Mutations in a nanobody directed at a MerR family regulator

The nanobody covers a mostly helical surface of its target, a MerR family transcriptional regulator from Nitrospirota. It lies along a helix near the C-terminus and reaches onto an adjoining helix and loop. All structures and binding effects here are computed estimates, and experiments would be needed to confirm them.

Target sequence: MEDSIPKQLGPKEICGLLNLSHRQLDYWVLIGVVRPILEPHGKKVFKRFTDDDFYFLKEVKALTDEGFLVSKAAQKVRESWSKRIRQNGQEESAK

Starting nanobody sequence: EVQLVESGGGVVQPGGSLRLSCVASRITSGISPRAWYRQTPGNQRDWLATIFSSGTAYYADSVKGRFTVSRDNAKNTVYLQMNSLRPEDTALYYCRDPFYGYWGQGTLVTVSS

A model of the two together, with the target as the first chain:
């Protein structure tokens, strides 16, 4: 809430905010850690990341900084997010 | 606004199979998780499974080994394959976009002799 992240970010913004190289981000996209929204503009395709993509990648980056392989880090973050998703939907439906 | 539409519900005998579909009107997130829930009268909706855009899926213990989620990103569609159905699987089945909180209308599955 205190730190607002834009609803849409480009690769430069992701790399700058998370201290990732463009090569690292491209690799993470290639292996499916995150799937950006692809927006064609003529012959070029722009990659768009959401604020949720940013927070997901931030958690992955934190684990890789601790020494986890990126595929394992992504698995751990998805597992954590799945637990939160489960709880949120059940609590919302109880209202 | 994103609309989620479930389909494929129906009446089936115990031990039978059904495949549910959830079509989204547009992509709402790059990581694009979708979740399946089910609900019986008088109870909250129970989580069944979550699938991420990578294809990685997580399941409730009650359905592991019987239910499988999959997705077709080109069609903005997620599937729930339900095998070895039991009478206790009788419920309204809902698809959810958990980031934006959208729910579908639900599709009814009835498992009875």
């Amino acid at each position: 809430m205190e730190d607002s992240i834009p609803k849409q970010l480009g690769p430069k913004e992701i790399c700058g905010l998370l201290n990732l190289s463009h090569r690292q981000l491209d690799y993470w996209v290639l292996i499916g850690v995150v799937r950006p929204i692809l927006e064609p503009h003529g012959k070029k395709v722009f990659k768009r990341f959401t604020d949720d993509d940013f927070y997901f990648l931030k958690e992955v980056k934190a684990l890789t900084d601790e020494g986890f392989l990126v595929s394992k880090a992504a698995q751990k973050v998805r597992e954590s997010w799945s637990k939160r998703i489960r709880q949120n939907g059940q609590e919302e439906s109880a209202k | 606004e994103v609309q989620l539409v479930e389909s494929g519900g129906g009446v089936v005998q115990p031990g039978g199979s059904l495949r549910l579909s959830c079509v989204a009107s547009r992509i709402t997130s790059g990581i694009s998780p979708r979740a399946w829930y089910r609900q019986t009268p008088g109870n909250q909706r129970d989580w069944l499974a979550t699938i991420f855009s990578s294809g990685t899926a997580y399941y409730a213990d009650s359905v592991k080994g019987r239910f499988t989620v999959s997705r077709d990103n080109a069609k903005n569609t997620v599937y729930l394959q339900m095998n070895s159905l039991r009478p206790e699987d009788t419920a309204l089945y809902y698809c959810r976009d958990p980031f934006y909180g959208y729910w579908g209308q639900g599709t009814l599955v009835t498992v009875s002799s």

Numbering is sequential along each chain and follows no antibody scheme. At the start, the binder's framework meets target residues between Ile85 and Ala94, CDR2 lies against the stretch from Arg78 to Ser82, and CDR3 reaches Asp52, Trp81, Ile85 and Glu92. Every mutation is in the binder. Each step is made on, and compared with, the working design, which is the best one found so far.

1. S29N/T50Q/F52Y/G101K changes all three CDRs. Binder Phe52 packs against target Arg78, Trp81 and Ser82, while Ser29, Thr50 and Gly101 only graze the target. By the model, the variant is far less likely to bind, and it is set aside. No reliable pose emerges, and the loss cannot be assigned to any one mutation.

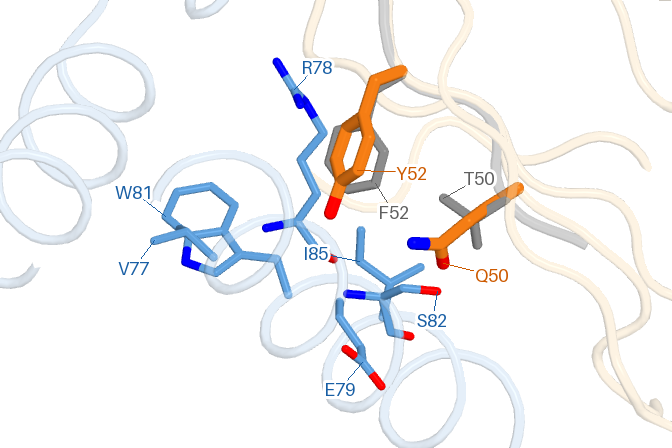
F52Y and T50Q, overlaid on the earlier pose near target Arg78, Trp81, Ser82 and Ile85, with old side chains gray, new ones orange and target residues blue. In every panel, a dashed line is a polar contact in that particular model; the text follows the consensus of the predictions, so the two can differ.

2. G30L adds a side chain to a CDR1 glycine that lightly touches target Ile37 and Thr50. The calculation strongly disfavors it and finds no convincing placement for the binder. Leucine may be too large here, or the loop may need a backbone shape that glycine adopts more easily.

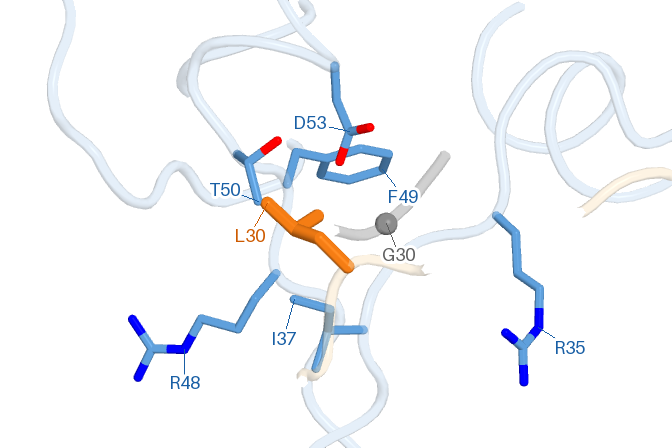
G30L, overlaid on the earlier pose near target Ile37, Thr50 and Asp53.

3. I27P/F52V/S53H/R96G replaces the binder's Phe52 along with Ile27, which brushes target Ile37, and Ser53, which rests on target Arg35. It also removes Arg96, which hydrogen-bonds to target Asn88 and forms a salt bridge with Glu92. The set is predicted to destabilize the complex severely, leaving no dependable pose. Losing both an aromatic ring and a charge pair is a plausible cause, although their effects are not separated.

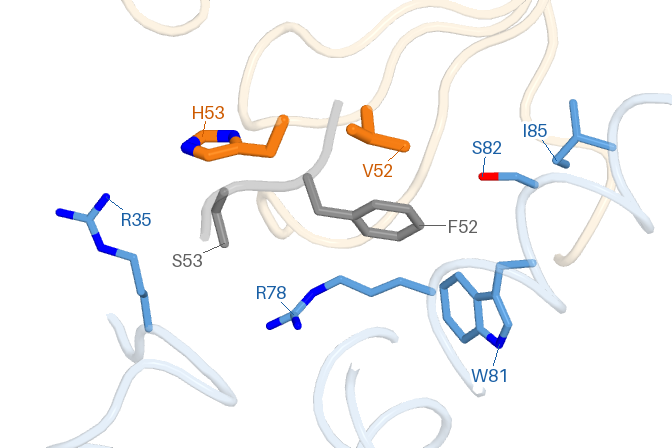
F52V and S53H with target Arg35, Arg78, Trp81 and Ser82.

4. Y100K exchanges a CDR3 tyrosine that has no steady contact with the target. The modelled interaction gets stronger, and this variant becomes the working design. Lys100 forms a salt bridge with target Asp52. Its long, positively charged side chain suits this acidic patch, which probably outweighs the like charge of nearby target Lys7.

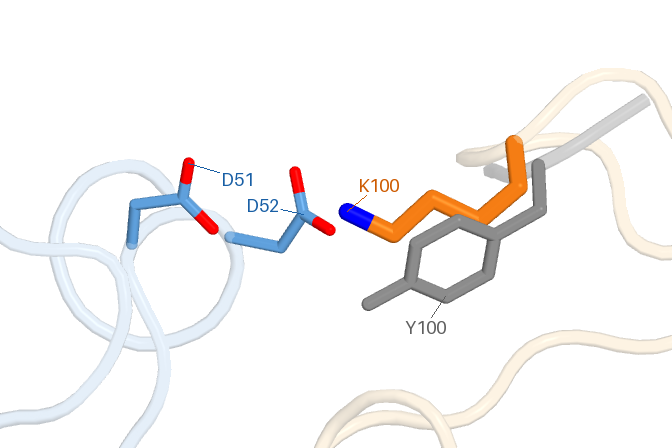
Y100K with target Asp51 and Asp52.

5. F52L alters only the CDR2 phenylalanine, now lying against target Arg78 and Trp81. The variant is predicted to bind much more weakly, and its pose is uncertain. Leucine is hydrophobic too, so the result suggests a need for the size and flat face of a ring, which pairs well with arginine and tryptophan side chains.

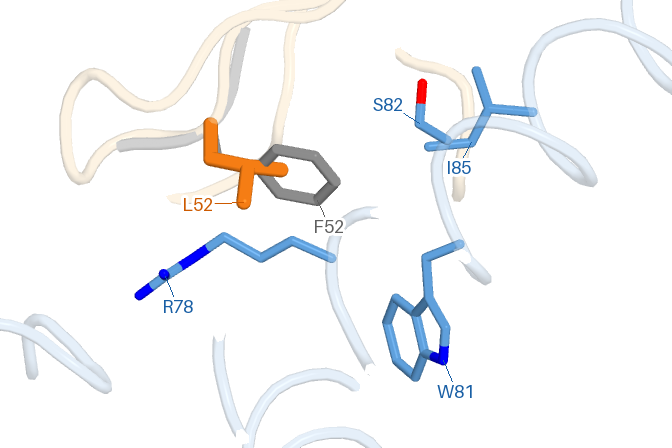
F52L, overlaid on the earlier pose near target Arg78, Trp81, Ser82 and Ile85.

6. Y58Q replaces a CDR2 tyrosine that covers target Arg78, Glu79 and Ser82 and hydrogen-bonds to the Glu79 backbone. The modelled interaction gets far weaker. Gln58 hydrogen-bonds to target Ser82 but loses the tyrosine's packing, and binder Trp47 and Ser54 lose contacts with target Gln90 and Arg78, respectively. Despite some gains elsewhere, a flexible amide appears to be a poor substitute for a ring lying on the helix.

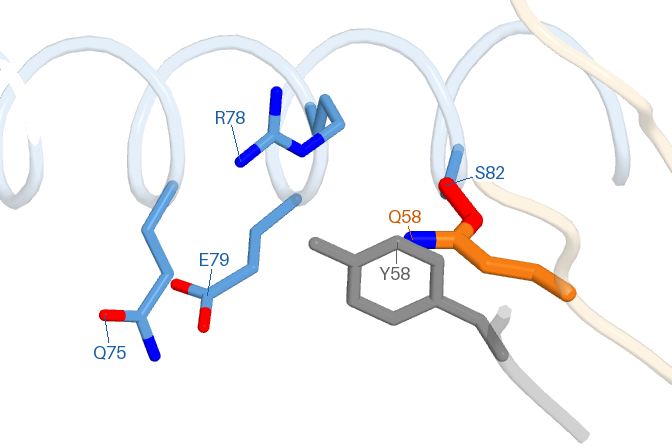
Y58Q with target Arg78, Glu79 and Ser82.

7. S29P/I31V/T50Q/R96L changes two lightly engaged binder residues, Ser29 and Thr50, and two well-connected ones. Ile31 packs on target Val34, Asp53 and Phe56, and Arg96 pairs with target Asn88 and Glu92. The calculation heavily disfavors the combination and yields no trustworthy pose. Reduced packing, a lost salt bridge or a stiffer CDR1 could each contribute.

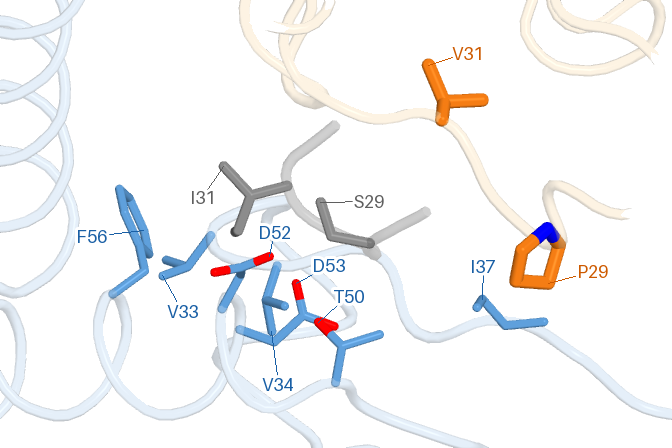
I31V and S29P, overlaid on the earlier pose near target Val34, Thr50, Asp53 and Phe56.

8. P33R puts a long, charged side chain in place of a CDR1 proline that sits on target Ile85. The model makes binding much less likely and does not settle on a pose. Arginine probably finds too little room beside this hydrophobic residue, and its charge would be costly to bury.

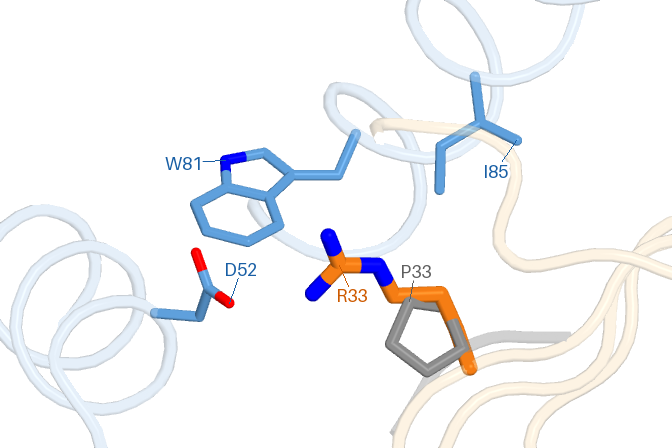
P33R, overlaid on the earlier pose near target Asp52, Trp81 and Ile85.

9. I31L/F52N/S53V/G101F alters the binder's Ile31, set against target Val34, Asp53 and Phe56, and Phe52, set against Arg78 and Trp81. Binder Ser53 and Gly101 only skim target Arg35 and Glu92, respectively. Predicted binding is far weaker, with no credible pose. Removing the ring at position 52 may be enough to explain this, given step 5, but the other mutations could also matter.

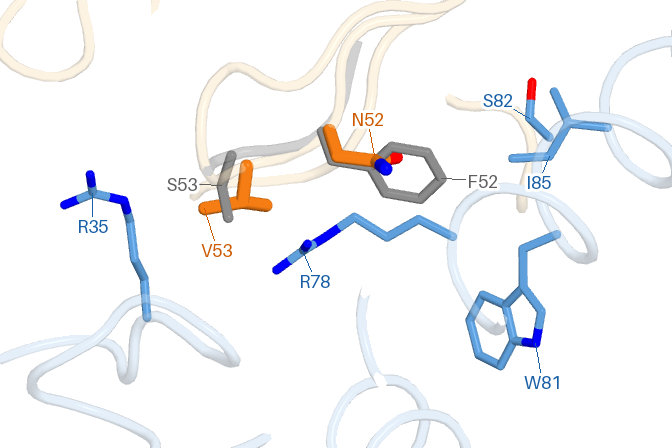
F52N and S53V, overlaid on the earlier pose near target Arg35, Arg78 and Trp81.

10. P98I changes a CDR3 proline that packs against target Ile85. It is predicted to destabilize the complex greatly, and the binder can no longer be placed reliably. A branched side chain may crowd the helix, or the loop may change shape without the proline.

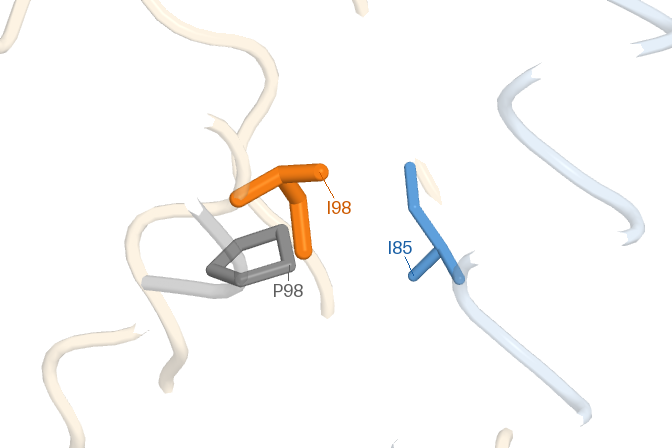
P98I with target Ile85.

11. F99W enlarges the CDR3 ring that rests on target Asp52 and Trp81. The modelled interaction gets weaker, so Phe99 stays. Tryptophan keeps the same partners, and binder Ser32 and Ser54 even gain hydrogen bonds, so the contacts do not explain the decline.

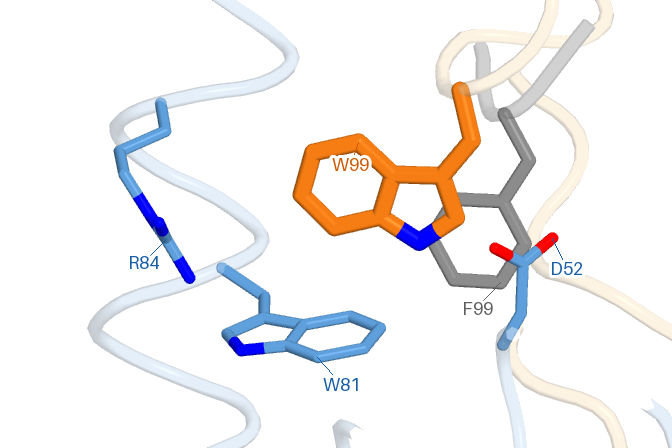
F99W with target Asp52, Trp81 and Arg84.

12. T28N/R34W/T50V/P98G again spans all three CDRs. In the binder, Thr28 grazes target Thr50, Arg34 has no steady partner, Thr50 lightly touches target Ser82 and Ile85, and Pro98 packs on Ile85. The calculation favors this set, and all four mutations enter the working design. Val50 now packs on target Ser82, Asn28 brushes Gln8, Gly98 only skims Ile85, and Trp34 has no steady contact. Binder Phe52 gains target Phe56, and Ser53 and Ser54 hydrogen-bond with Arg35, although binder Phe99 leaves Asp52. CDR2 may be seated more closely, but no single mutation can be credited.

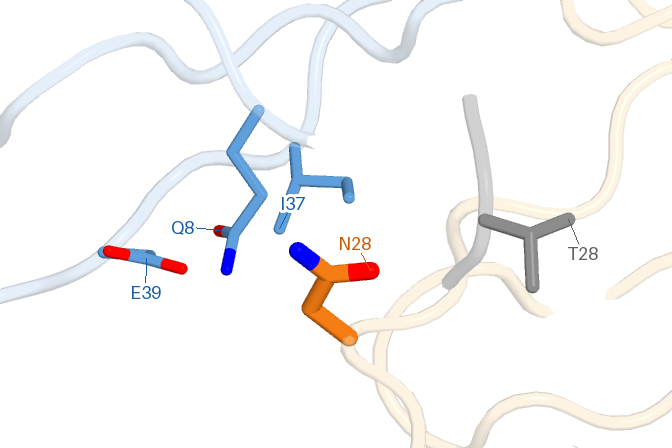
T28N with target Gln8, Ile37 and Glu39, the old binder overlaid on the new pose.

13. P33A trims the CDR1 proline, which now packs on target Trp81 and Ile85. The variant is predicted to bind more tightly and is carried forward. Ala33 itself makes only slight contact with Ile85, but binder Phe52 extends onto target Ser82 and Ile85, and Phe99 returns to Asp52. In exchange, Phe99 leaves Ile85, and binder Arg96 loses its hydrogen bond to target Asn88. The smaller residue probably lets Phe52 settle against the helix, consistent with the poor showing of arginine in step 8.

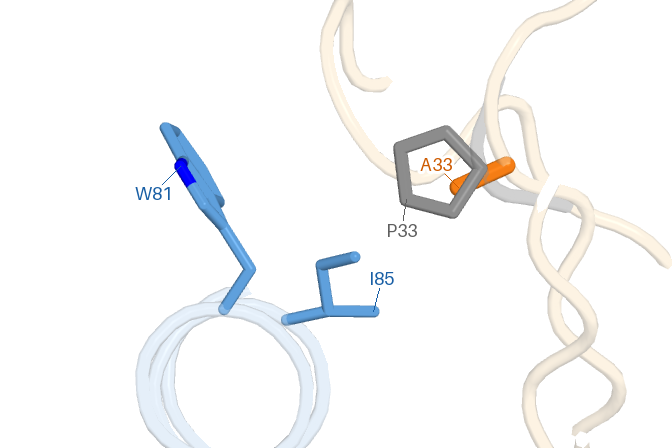
P33A with target Trp81 and Ile85.

14. T56Q lengthens a CDR2 residue that leans on target Arg78. The modelled interaction is essentially unchanged, and the working design keeps threonine. Gln56 packs on the same arginine, suggesting that either neutral polar side chain can serve here.

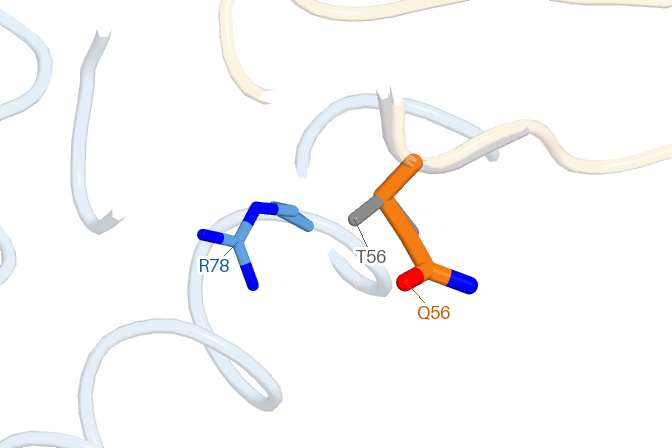
T56Q with target Arg78.

15. A35V adds bulk to a binder alanine that just reaches target Ile85. By the model, the variant is much less likely to bind. Val35 and binder Phe99 both gain packing on Ile85, but framework residues Tyr37, Gln44 and Trp47 lose theirs on target Gln90. The added bulk may wedge the framework away from the helix.

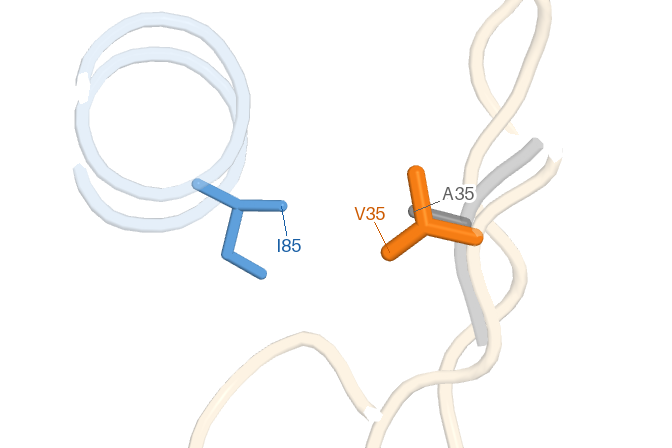
A35V with target Ile85.

16. F52L is tried in the current working design, where the ring touches target Phe56, Arg78, Trp81, Ser82 and Ile85. The calculation strongly disfavors it. Leu52 retains only Arg78, and binder Gln44, Ser53 and Lys100 also lose packing. As in step 5, leucine seems unable to fill the space that the ring spans.

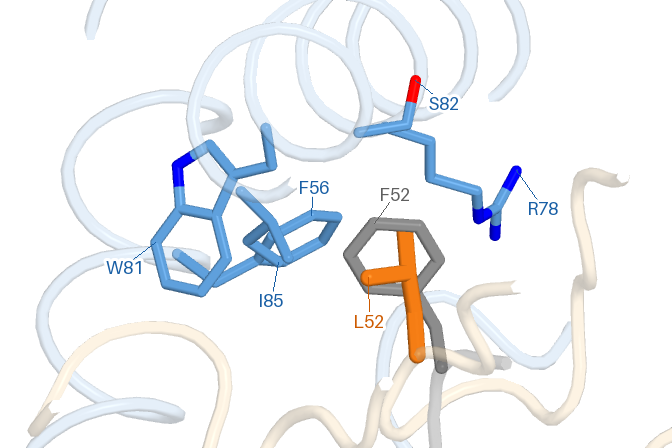
F52L with target Phe56, Arg78, Trp81, Ser82 and Ile85.

17. G98R introduces a positive charge at the CDR3 glycine that skims target Ile85. The modelled interaction gets far weaker, and no well-defined pose remains. Although the target's acidic patch is near, this position faces Ile85 and probably cannot accommodate arginine.

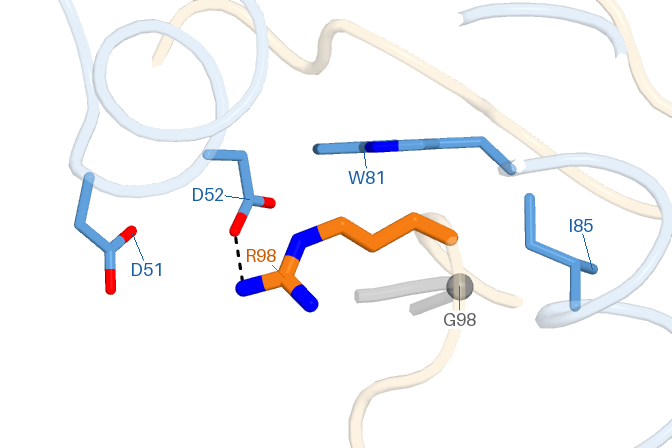
G98R with target Asp51, Asp52, Trp81 and Ile85.

18. G98A adds just a methyl group to the same glycine beside target Ile85. The variant is predicted to bind much more weakly. Ala98 packs on Ile85 and binder Arg96 regains target Asn88, but the binder's Tyr37, Phe52 and Arg96 lose packing on target Gln90, Phe56 and Gly89, respectively. Since proline was tolerated in earlier designs, loop shape may matter here as well as size.

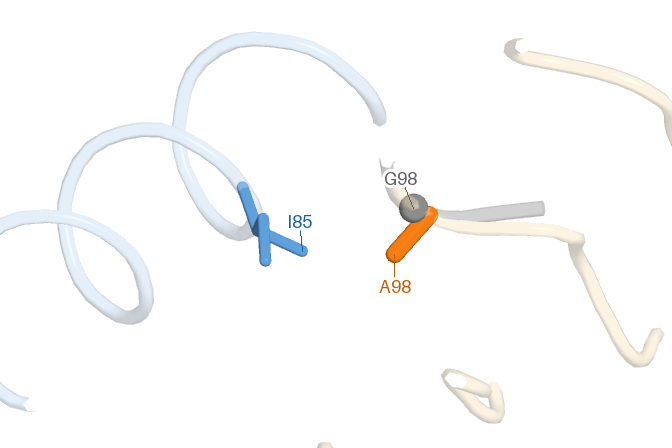
G98A with target Ile85.

19. A35T places a polar, branched side chain at the alanine bordering target Ile85. It is predicted to destabilize the complex, though less than valine does. Thr35 packs on Ile85, and binder Tyr37 gains a hydrogen bond to the backbone of target Arg86. However, binder Gln44 and Trp47 lose contacts with target Gln90, and Val50 leaves Ile85. Both branched residues thus seem to gain local contact at their neighbors' expense.

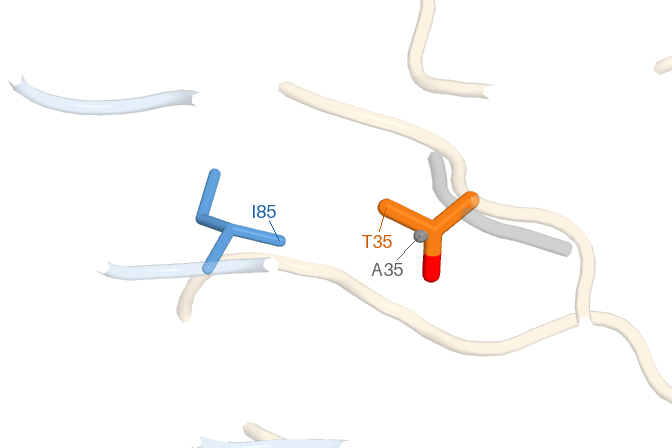
A35T with target Ile85.

The best design overall comes from step 13 and carries T28N/P33A/R34W/T50V/P98G/Y100K. It has a confidently modelled interface and is predicted to bind far more tightly than the starting nanobody.

Final nanobody sequence: EVQLVESGGGVVQPGGSLRLSCVASRINSGISAWAWYRQTPGNQRDWLAVIFSSGTAYYADSVKGRFTVSRDNAKNTVYLQMNSLRPEDTALYYCRDGFKGYWGQGTLVTVSS

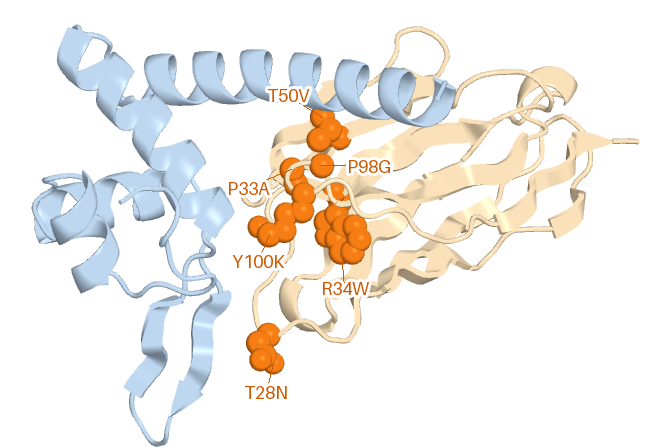
The whole final complex, with the target pale blue, the binder pale orange and the side chains that differ from the start as orange spheres.

Against this target, the predictions favor aromatic rings along the long helix: binder Phe52 among target Phe56, Arg78, Trp81 and Ile85, Tyr58 over Arg78 to Ser82, and Phe99 on Asp52 and Trp81. They also favor a positive charge at binder position 100, where lysine ends up bridging to target Asp51 and Asp52. Binder Arg96 pairs with target Glu92, and Ser53 and Ser54 hydrogen-bond with Arg35, although none of these is tested alone. Framework residues Tyr37, Gln44, Arg45, Trp47 and Trp103 cover the far end of the helix, around target Gly89 to Ala94.

Around target Ile85, the predictions favor compact binder residues: alanine at 33 and 35, and glycine at 98. They argue against added bulk there or at Gly30, against trading the rings at 52 and 58 for non-aromatic side chains, and against enlarging Phe99 to tryptophan. An extra contact with Ile85 is not favored when it costs the packing of the surrounding interface.